# Tuning a nanobody against a PBDC1 homolog

The starting design was a 125-residue nanobody lying across helices and loops of the protein PBDC1 homolog from Ustilaginomycotina.

Target sequence: MSLSTFDPNQAQNLPEIEKQIAVRCVEHAQTYWSLLQKVRGSALRLTKLDNDIYSDFEQTFPELASSDDAIRKIDEDAMKSPAGKEKWRNFIMKYEKTVADYNFGTLIRTDASDEYTQDNTIFLTRFQFYVFEIARCRRGMNDWVFHQARKEKSENAAK

Starting nanobody: DVQLVESGGGLVQPGGSLRLSCAASGFTFSLRSMGWFRQAPGKEREFIGAITGGGGITYYAVSEKGRFTISRDNSKNTLYLQMNSLRPEDTAVYYCAAAGSYHLRPRREKDYAYWGQGTLVTVSS

Computed backbone of the complex, before any changes:
Amino acid sequence: MSLSTFDPNQAQNLPEIEKQIAVRCVEHAQTYWSLLQKVRGSALRLTKLDNDIYSDFEQTFPELASSDDAIRKIDEDAMKSPAGKEKWRNFIMKYEKTVADYNFGTLIRTDASDEYTQDNTIFLTRFQFYVFEIARCRRGMNDWVFHQARKEKSENAAK
Amino acid sequence: DVQLVESGGGLVQPGGSLRLSCAASGFTFSLRSMGWFRQAPGKEREFIGAITGGGGITYYAVSEKGRFTISRDNSKNTLYLQMNSLRPEDTAVYYCAAAGSYHLRPRREKDYAYWGQGTLVTVSS
Repeated sequence: MSLSTFDPNQAQNLPEIEKQIAVRCVEHAQTYWSLLQKVRGSALRLTKLDNDIYSDFEQTFPELASSDDAIRKIDEDAMKSPAGKEKWRNFIMKYEKTVADYNFGTLIRTDASDEYTQDNTIFLTRFQFYVFEIARCRRGMNDWVFHQARKEKSENAAK
Repeated sequence: DVQLVESGGGLVQPGGSLRLSCAASGFTFSLRSMGWFRQAPGKEREFIGAITGGGGITYYAVSEKGRFTISRDNSKNTLYLQMNSLRPEDTAVYYCAAAGSYHLRPRREKDYAYWGQGTLVTVSS
């Protein structure tokens, strides 16, 4: 079942199976956010293949890899265009036997400078999530989440 | 038709305790983070705290100082606020609110899509 047409805002009208899938996607996002709060993104490893995935991303999408802005703020329309879908599909299929969860539906922030919000969240495959989040983590775009959480903890302790 | 209905408010003496409930319907409760706000007379509505859809993570406004506990029961579509060591300054209308989809740490009024009508808590001797 494709998750590309799923809209969680309409979840009350979905078949029970699609509601269960949506719940698992939200739980994954919550777990990942908690991890970013506890460990600097620049120190995270998301898969055993992070180095391979990141190198392959740079070769496959040099136009994205050469632009911090393109990694920070995902162009969903470009990814879901006919040309974009074909290129991503070809890239993803290289890893279908080595990344077991590659095709799971996964929530990702559209803009890494903001939190998961209704207007800052889209669905991608788990492999696409790894590609962008590995890049975001390595380029330090997620470190603010860790620092903000430490600030909040320090402020609560001083009270 | 989304509905959030708070209950359990009333008059309580200083130092007392009160448990508020919020019954939710019209949406998939377990998908949404839920929050509590309050509004004292003449003041802006104030964030108290929130709990994630699965219930595993709670967080609170710093001003709360550990007297309040948020919990949820997804099998009953109900959100709870346990308030202990109540003070006269806790007198307010208390509101239950449901966050927008995918909003994982909603803290501001604009982060919440649906609101209850509120329940009055009066702390007075």

Every structure and binding outcome here was predicted by computer, not measured. Numbering runs sequentially along each chain, with no antibody scheme.

In the binder's CDR3, Tyr102 sat among target Pro8, Val26, Leu107, Thr121 and Phe123, while Leu104 paired backbones with target Tyr116. Binder Arg105 and Arg107 formed salt bridges to target Glu152 and Glu115, respectively. Leu31 in CDR1 covered target Ala22, Val23 and Val26, and Thr52 in CDR2 rested on target Gln30. Each mutant was built on the best design so far, the incumbent.

## 1. S33Q and I57Q

Binder Ser33 had no steady target contact, and Ile57 only grazed target Ser34. Were the binder to take on both swaps, the predicted result would be a large loss of binding. No reliable pose emerged, and neither swap could be blamed individually.

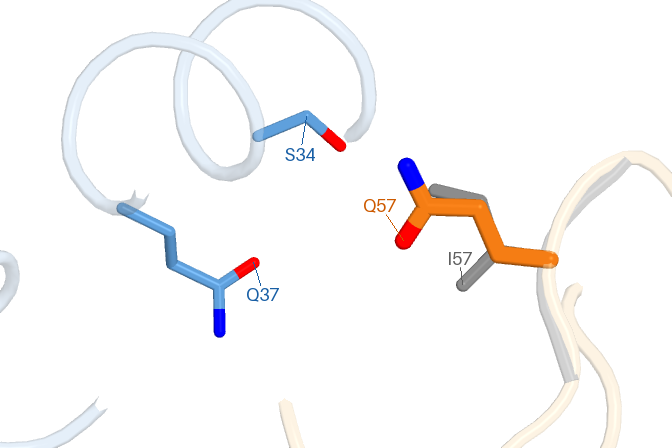
I57Q laid onto the earlier pose, with the old side chain gray, the new one orange, and target Ser34 and Gln37 blue. The close-ups each come from a single predicted structure, whose polar contacts are dashed; the description keeps to bonds found in a majority of the models.

## 2. S101P

Ser101 in CDR3 hydrogen-bonded to target Asn9. With S101P in place, the binder was predicted to bind more loosely. It could not be placed with confidence. Proline lacks a backbone NH and restricts the chain, either of which may have disturbed this loop.

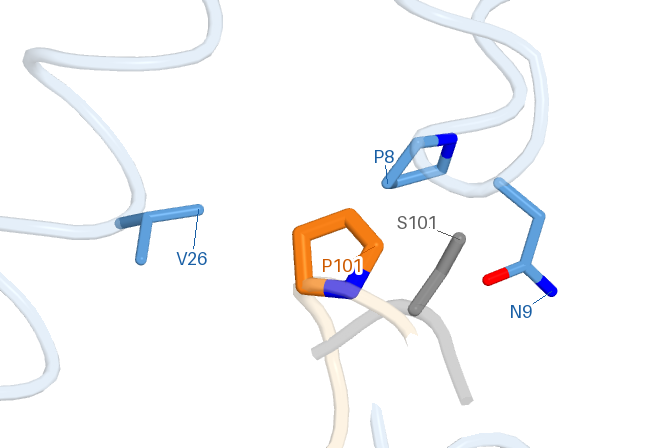
S101P beside target Pro8, Asn9 and Val26.

## 3. G100R and H103T

In CDR3, Gly100 brushed target Gln118 and His103 lay against target Thr117. Against the incumbent, the computed effect on binding was positive, and both swaps were kept.

Arg100 leaned on target Gln118, and Thr103 hydrogen-bonded to that residue's backbone. Binder Ser101 also engaged Gln118, and Tyr102 paired backbones with target Thr117. The loops apparently fitted together better, though the credit could not be divided between the swaps.

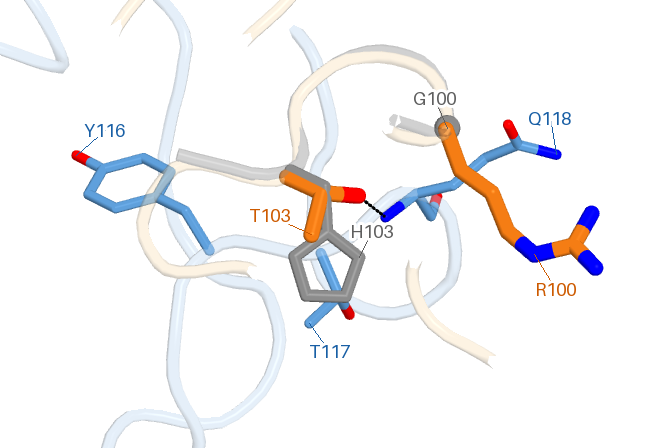
G100R and H103T with target Tyr116, Thr117 and Gln118.

## 4. G54L

Gly54 in CDR2 scarcely reached target Gln30. Taking on G54L would leave predicted binding about the same, so glycine stayed. The leucine covered target Val23, Val26 and Glu27 and made a backbone hydrogen bond to Gln30, but the added contacts brought no evident benefit.

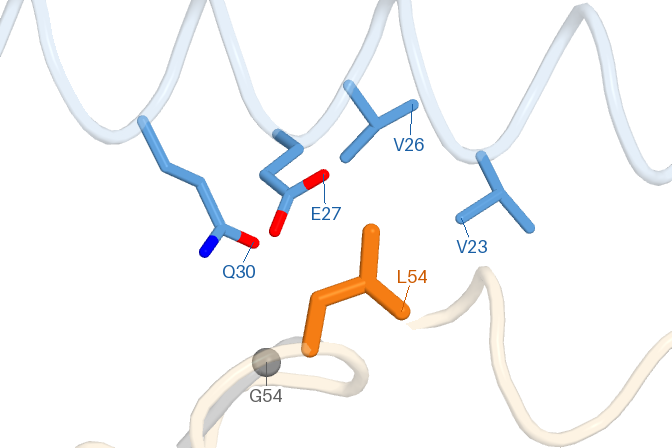
G54L with target Val23, Val26, Glu27 and Gln30.

## 5. S101L

Binder Ser101 now held target Gln118 through packing and backbone hydrogen bonds. Once it carried S101L, the binder was predicted to bind more tightly, and this mutant became the incumbent.

Leu101 kept the same contacts, while binder Val62 and Arg105 lost packing against target Lys159 and Glu115, respectively. Those changes did not explain the gain. Leucine may have buried more surface while keeping the backbone NH that proline lacks.

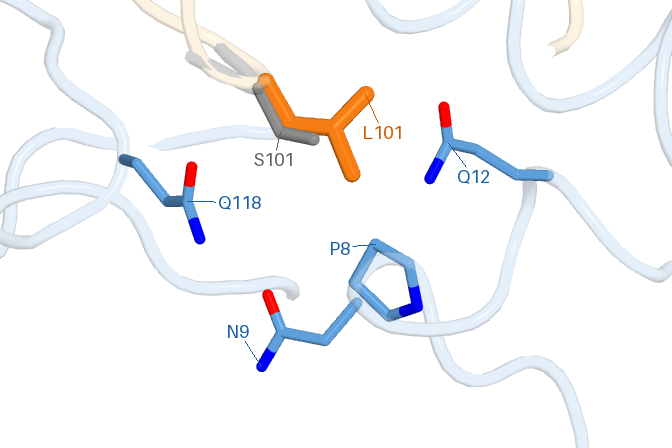
S101L near target Pro8, Asn9, Gln12 and Gln118.

## 6. Y102F

Binder Tyr102 nestled among target Pro8, Val26, Leu107 and Thr121 and hydrogen-bonded to the Pro8 backbone. The computed outcome for Y102F was strongly negative for binding.

Phe102 kept much of the packing and reached target Phe6, but the Pro8 bond vanished, as did the backbone pairing of binder Leu101 with target Gln118. The tyrosine hydroxyl probably helped position the loop.

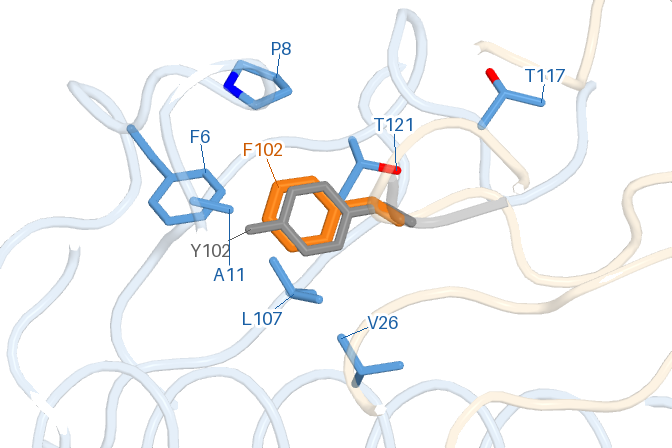
Y102F among target Phe6, Pro8, Val26, Leu107 and Thr121.

## 7. G54L

In the incumbent carrying Leu101, binder Gly54 lightly touched target Glu27. Were this binder to take on G54L, a large loss of binding would be expected.

The pose shifted, with Leu54 against target Gln30 and Thr31. Binder Leu31 lost target Ala22, and Thr52 lost target Gln30. Leucine thus helped in neither background, and the cost of its bulk seemed to depend on how the binder settled around it.

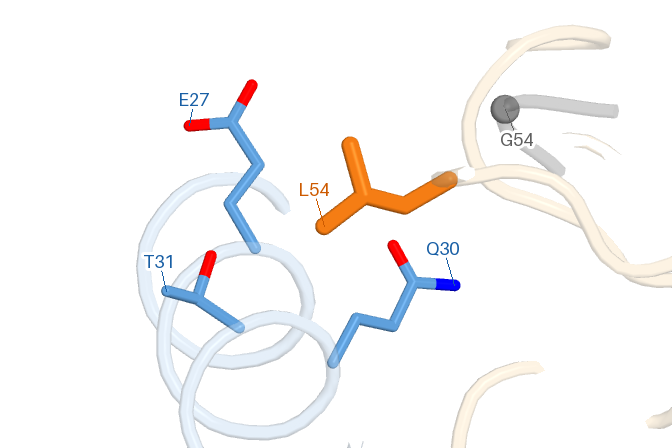
G54L near target Glu27, Gln30 and Thr31, with the old binder laid onto the new pose.

## 8. T103N

Binder Thr103 hydrogen-bonded to the backbone of target Gln118. With T103N installed, modelled binding was far weaker. There was no dependable pose to inspect. Asparagine can also form hydrogen bonds, so threonine's shorter reach and branched shape may have mattered.

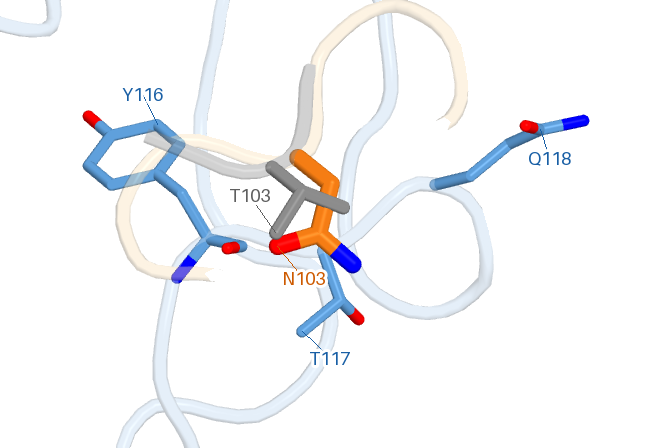
T103N beside target Tyr116, Thr117 and Gln118.

## 9. Y102W

Binder Tyr102 still occupied its largely nonpolar pocket, bonded to the backbone of target Pro8. Compared with the incumbent, Y102W came out far worse for predicted binding. No convincing pose was found. The larger ring may have been hard to seat in this particular design.

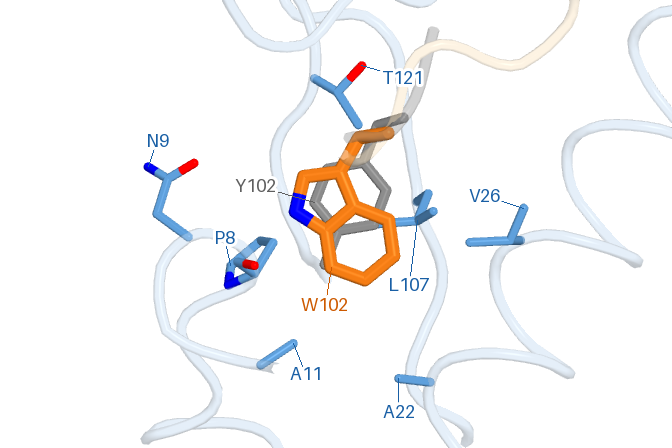
Y102W among target Pro8, Ala22, Val26, Leu107 and Thr121.

## 10. S30I

Ser30 in CDR1 made only glancing contact with target Val23. Giving the binder S30I would improve predicted binding, so the swap was carried forward.

Ile30 packed against that valine, plausibly extending the hydrophobic patch beside binder Leu31. CDR2 gained contacts too: Thr52 and the Gly54 backbone hydrogen-bonded to target Gln30, and Ile57 settled against target Ser34.

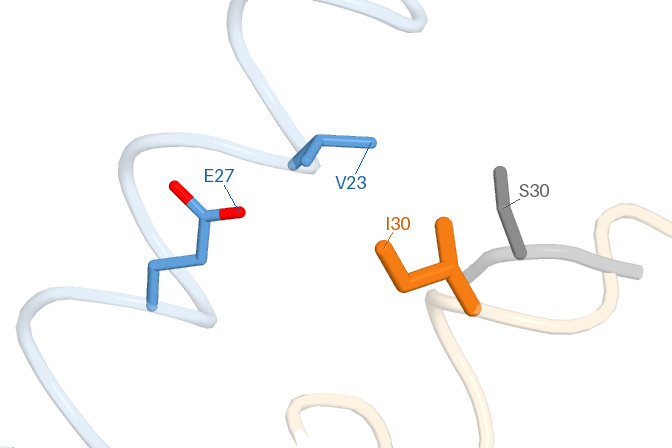
S30I beside target Val23 and Glu27.

## 11. R105T

Binder Arg105 formed salt bridges with target Glu115 and Glu152 and a hydrogen bond with Gln148. Once R105T was introduced, the binder was expected to hold the target more loosely.

Thr105 touched target Trp33 and hydrogen-bonded to Glu115, but a short neutral side chain could not replace the salt bridges, which likely explained the loss. Binder Thr52 and Tyr59 also lost hydrogen bonds.

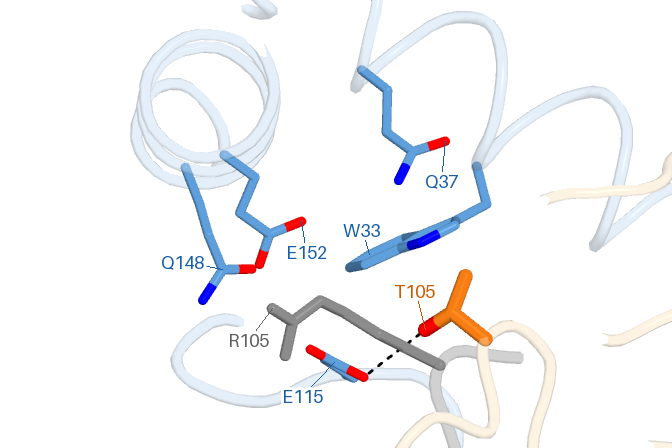
R105T with target Trp33, Glu115, Gln148 and Glu152.

## 12. R32Y and G53D

Arg32 in CDR1 rested on target Gln12, and Gly53 in CDR2 skimmed target Gln30. The pair's computed effect on binding was negative.

Tyr32 hardly reached target Gln12. Asp53 pressed on target Val26, which binder Leu31 no longer covered, and CDR2's hydrogen bonds to Gln30 disappeared. A carboxylate probably suited that nonpolar spot poorly, but neither swap was tried alone.

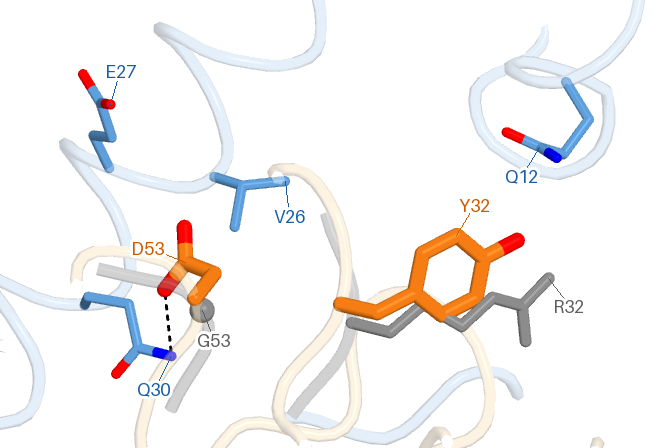
R32Y and G53D with target Gln12, Val26, Glu27 and Gln30.

## 13. R105Y

The incumbent's Arg105 bridged target Glu115 and Glu152. Were it replaced by tyrosine, the predicted result would be a loss of binding.

Tyr105 lay against target Trp33 and hydrogen-bonded to Glu152. Binder Arg107 and Arg108 picked up salt bridges, but CDR2's bonds to target Gln30 were lost. Together with R105T, this suggested that position 105 itself needed the positive charge.

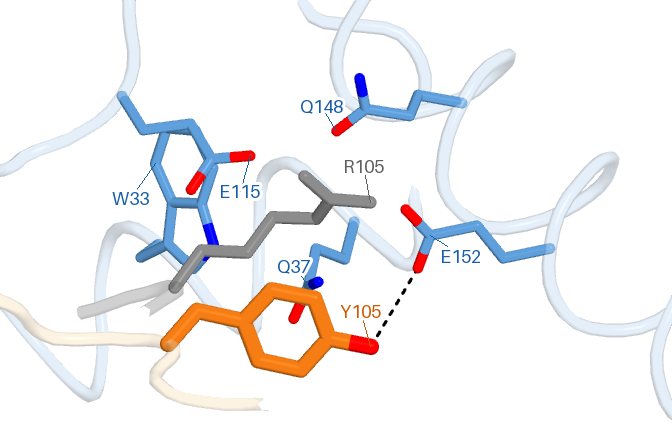
R105Y with target Trp33, Glu115, Gln148 and Glu152.

## 14. G53Q and T103M

Binder Gly53 grazed target Gln30, while Thr103 contacted target Thr117 and bonded to the Gln118 backbone. With both swaps made, the binder was predicted to bind far more loosely.

Met103 kept the packing but lost the hydrogen bond. Gln53, like the earlier aspartate, met target Val26, while binder Leu31 lost that contact and CDR2 lost its bonds to Gln30. Either swap, or both, could have been responsible.

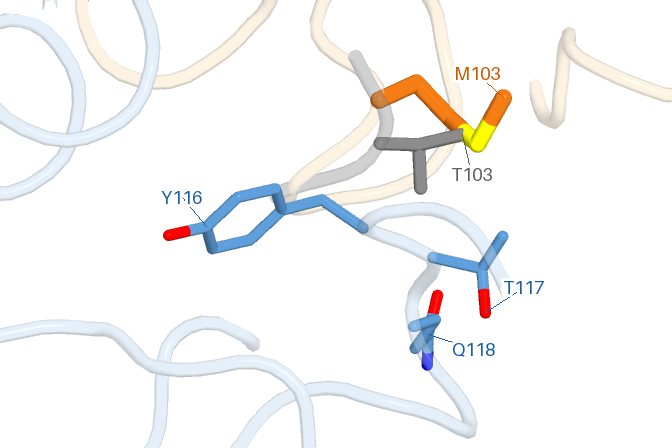
T103M beside target Tyr116, Thr117 and Gln118.

## 15. Y102W

In the incumbent carrying Ile30, binder Tyr102 retained its pocket and its bond to target Pro8. Computed binding for Y102W was roughly flat, so tyrosine stayed.

Trp102 kept those contacts, including the hydrogen bond, and added target Phe6 and Ala11. Its ring NH presumably supplied the donor that phenylalanine lacked. Only S30I separated this from mutant 9, so tolerance of the larger ring appeared to depend on support elsewhere.

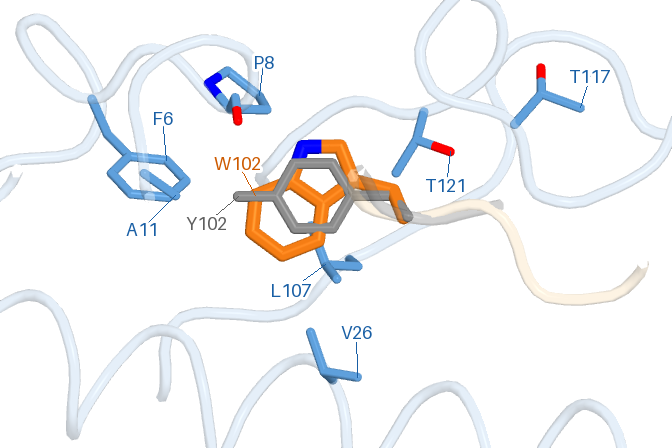
Y102W among target Phe6, Pro8, Ala11, Val26, Leu107 and Thr121.

## What this target wants

The best design was mutant 10, carrying S30I, G100R, S101L and H103T. Its predicted binding was far better than the starting design's, and its interface was confidently modelled.

Final nanobody: DVQLVESGGGLVQPGGSLRLSCAASGFTFILRSMGWFRQAPGKEREFIGAITGGGGITYYAVSEKGRFTISRDNSKNTLYLQMNSLRPEDTAVYYCAAARLYTLRPRREKDYAYWGQGTLVTVSS

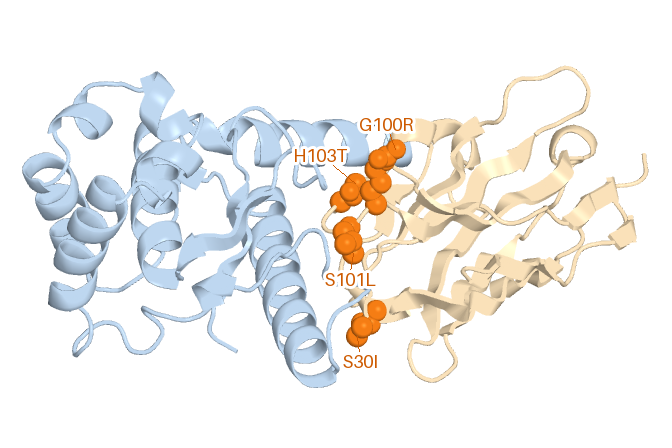
The final complex, with the target pale blue, the binder pale orange and the side chains changed from the start as orange spheres.

The predictions favored a CDR3 that paired backbones with target Tyr116 through Gln118. Leucine was preferred at binder position 101, and Arg100 with Thr103 helped as a pair. Position 102 called for an aromatic ring able to donate a hydrogen bond, most dependably tyrosine, and position 105 for arginine between target Glu115 and Glu152. Binder Leu104 and Arg107 also sat in the interface but were never varied.

Along the target helix, the predictions favored hydrophobic Ile30 beside Leu31 in CDR1, and gave no reason to enlarge Gly53 or Gly54 in CDR2 near target Gln30. They argued against proline at binder position 101, phenylalanine at 102, asparagine at 103 and neutral replacements at 105. Extra contacts alone did not ensure better predicted binding, and the same swap could fare very differently after one change elsewhere.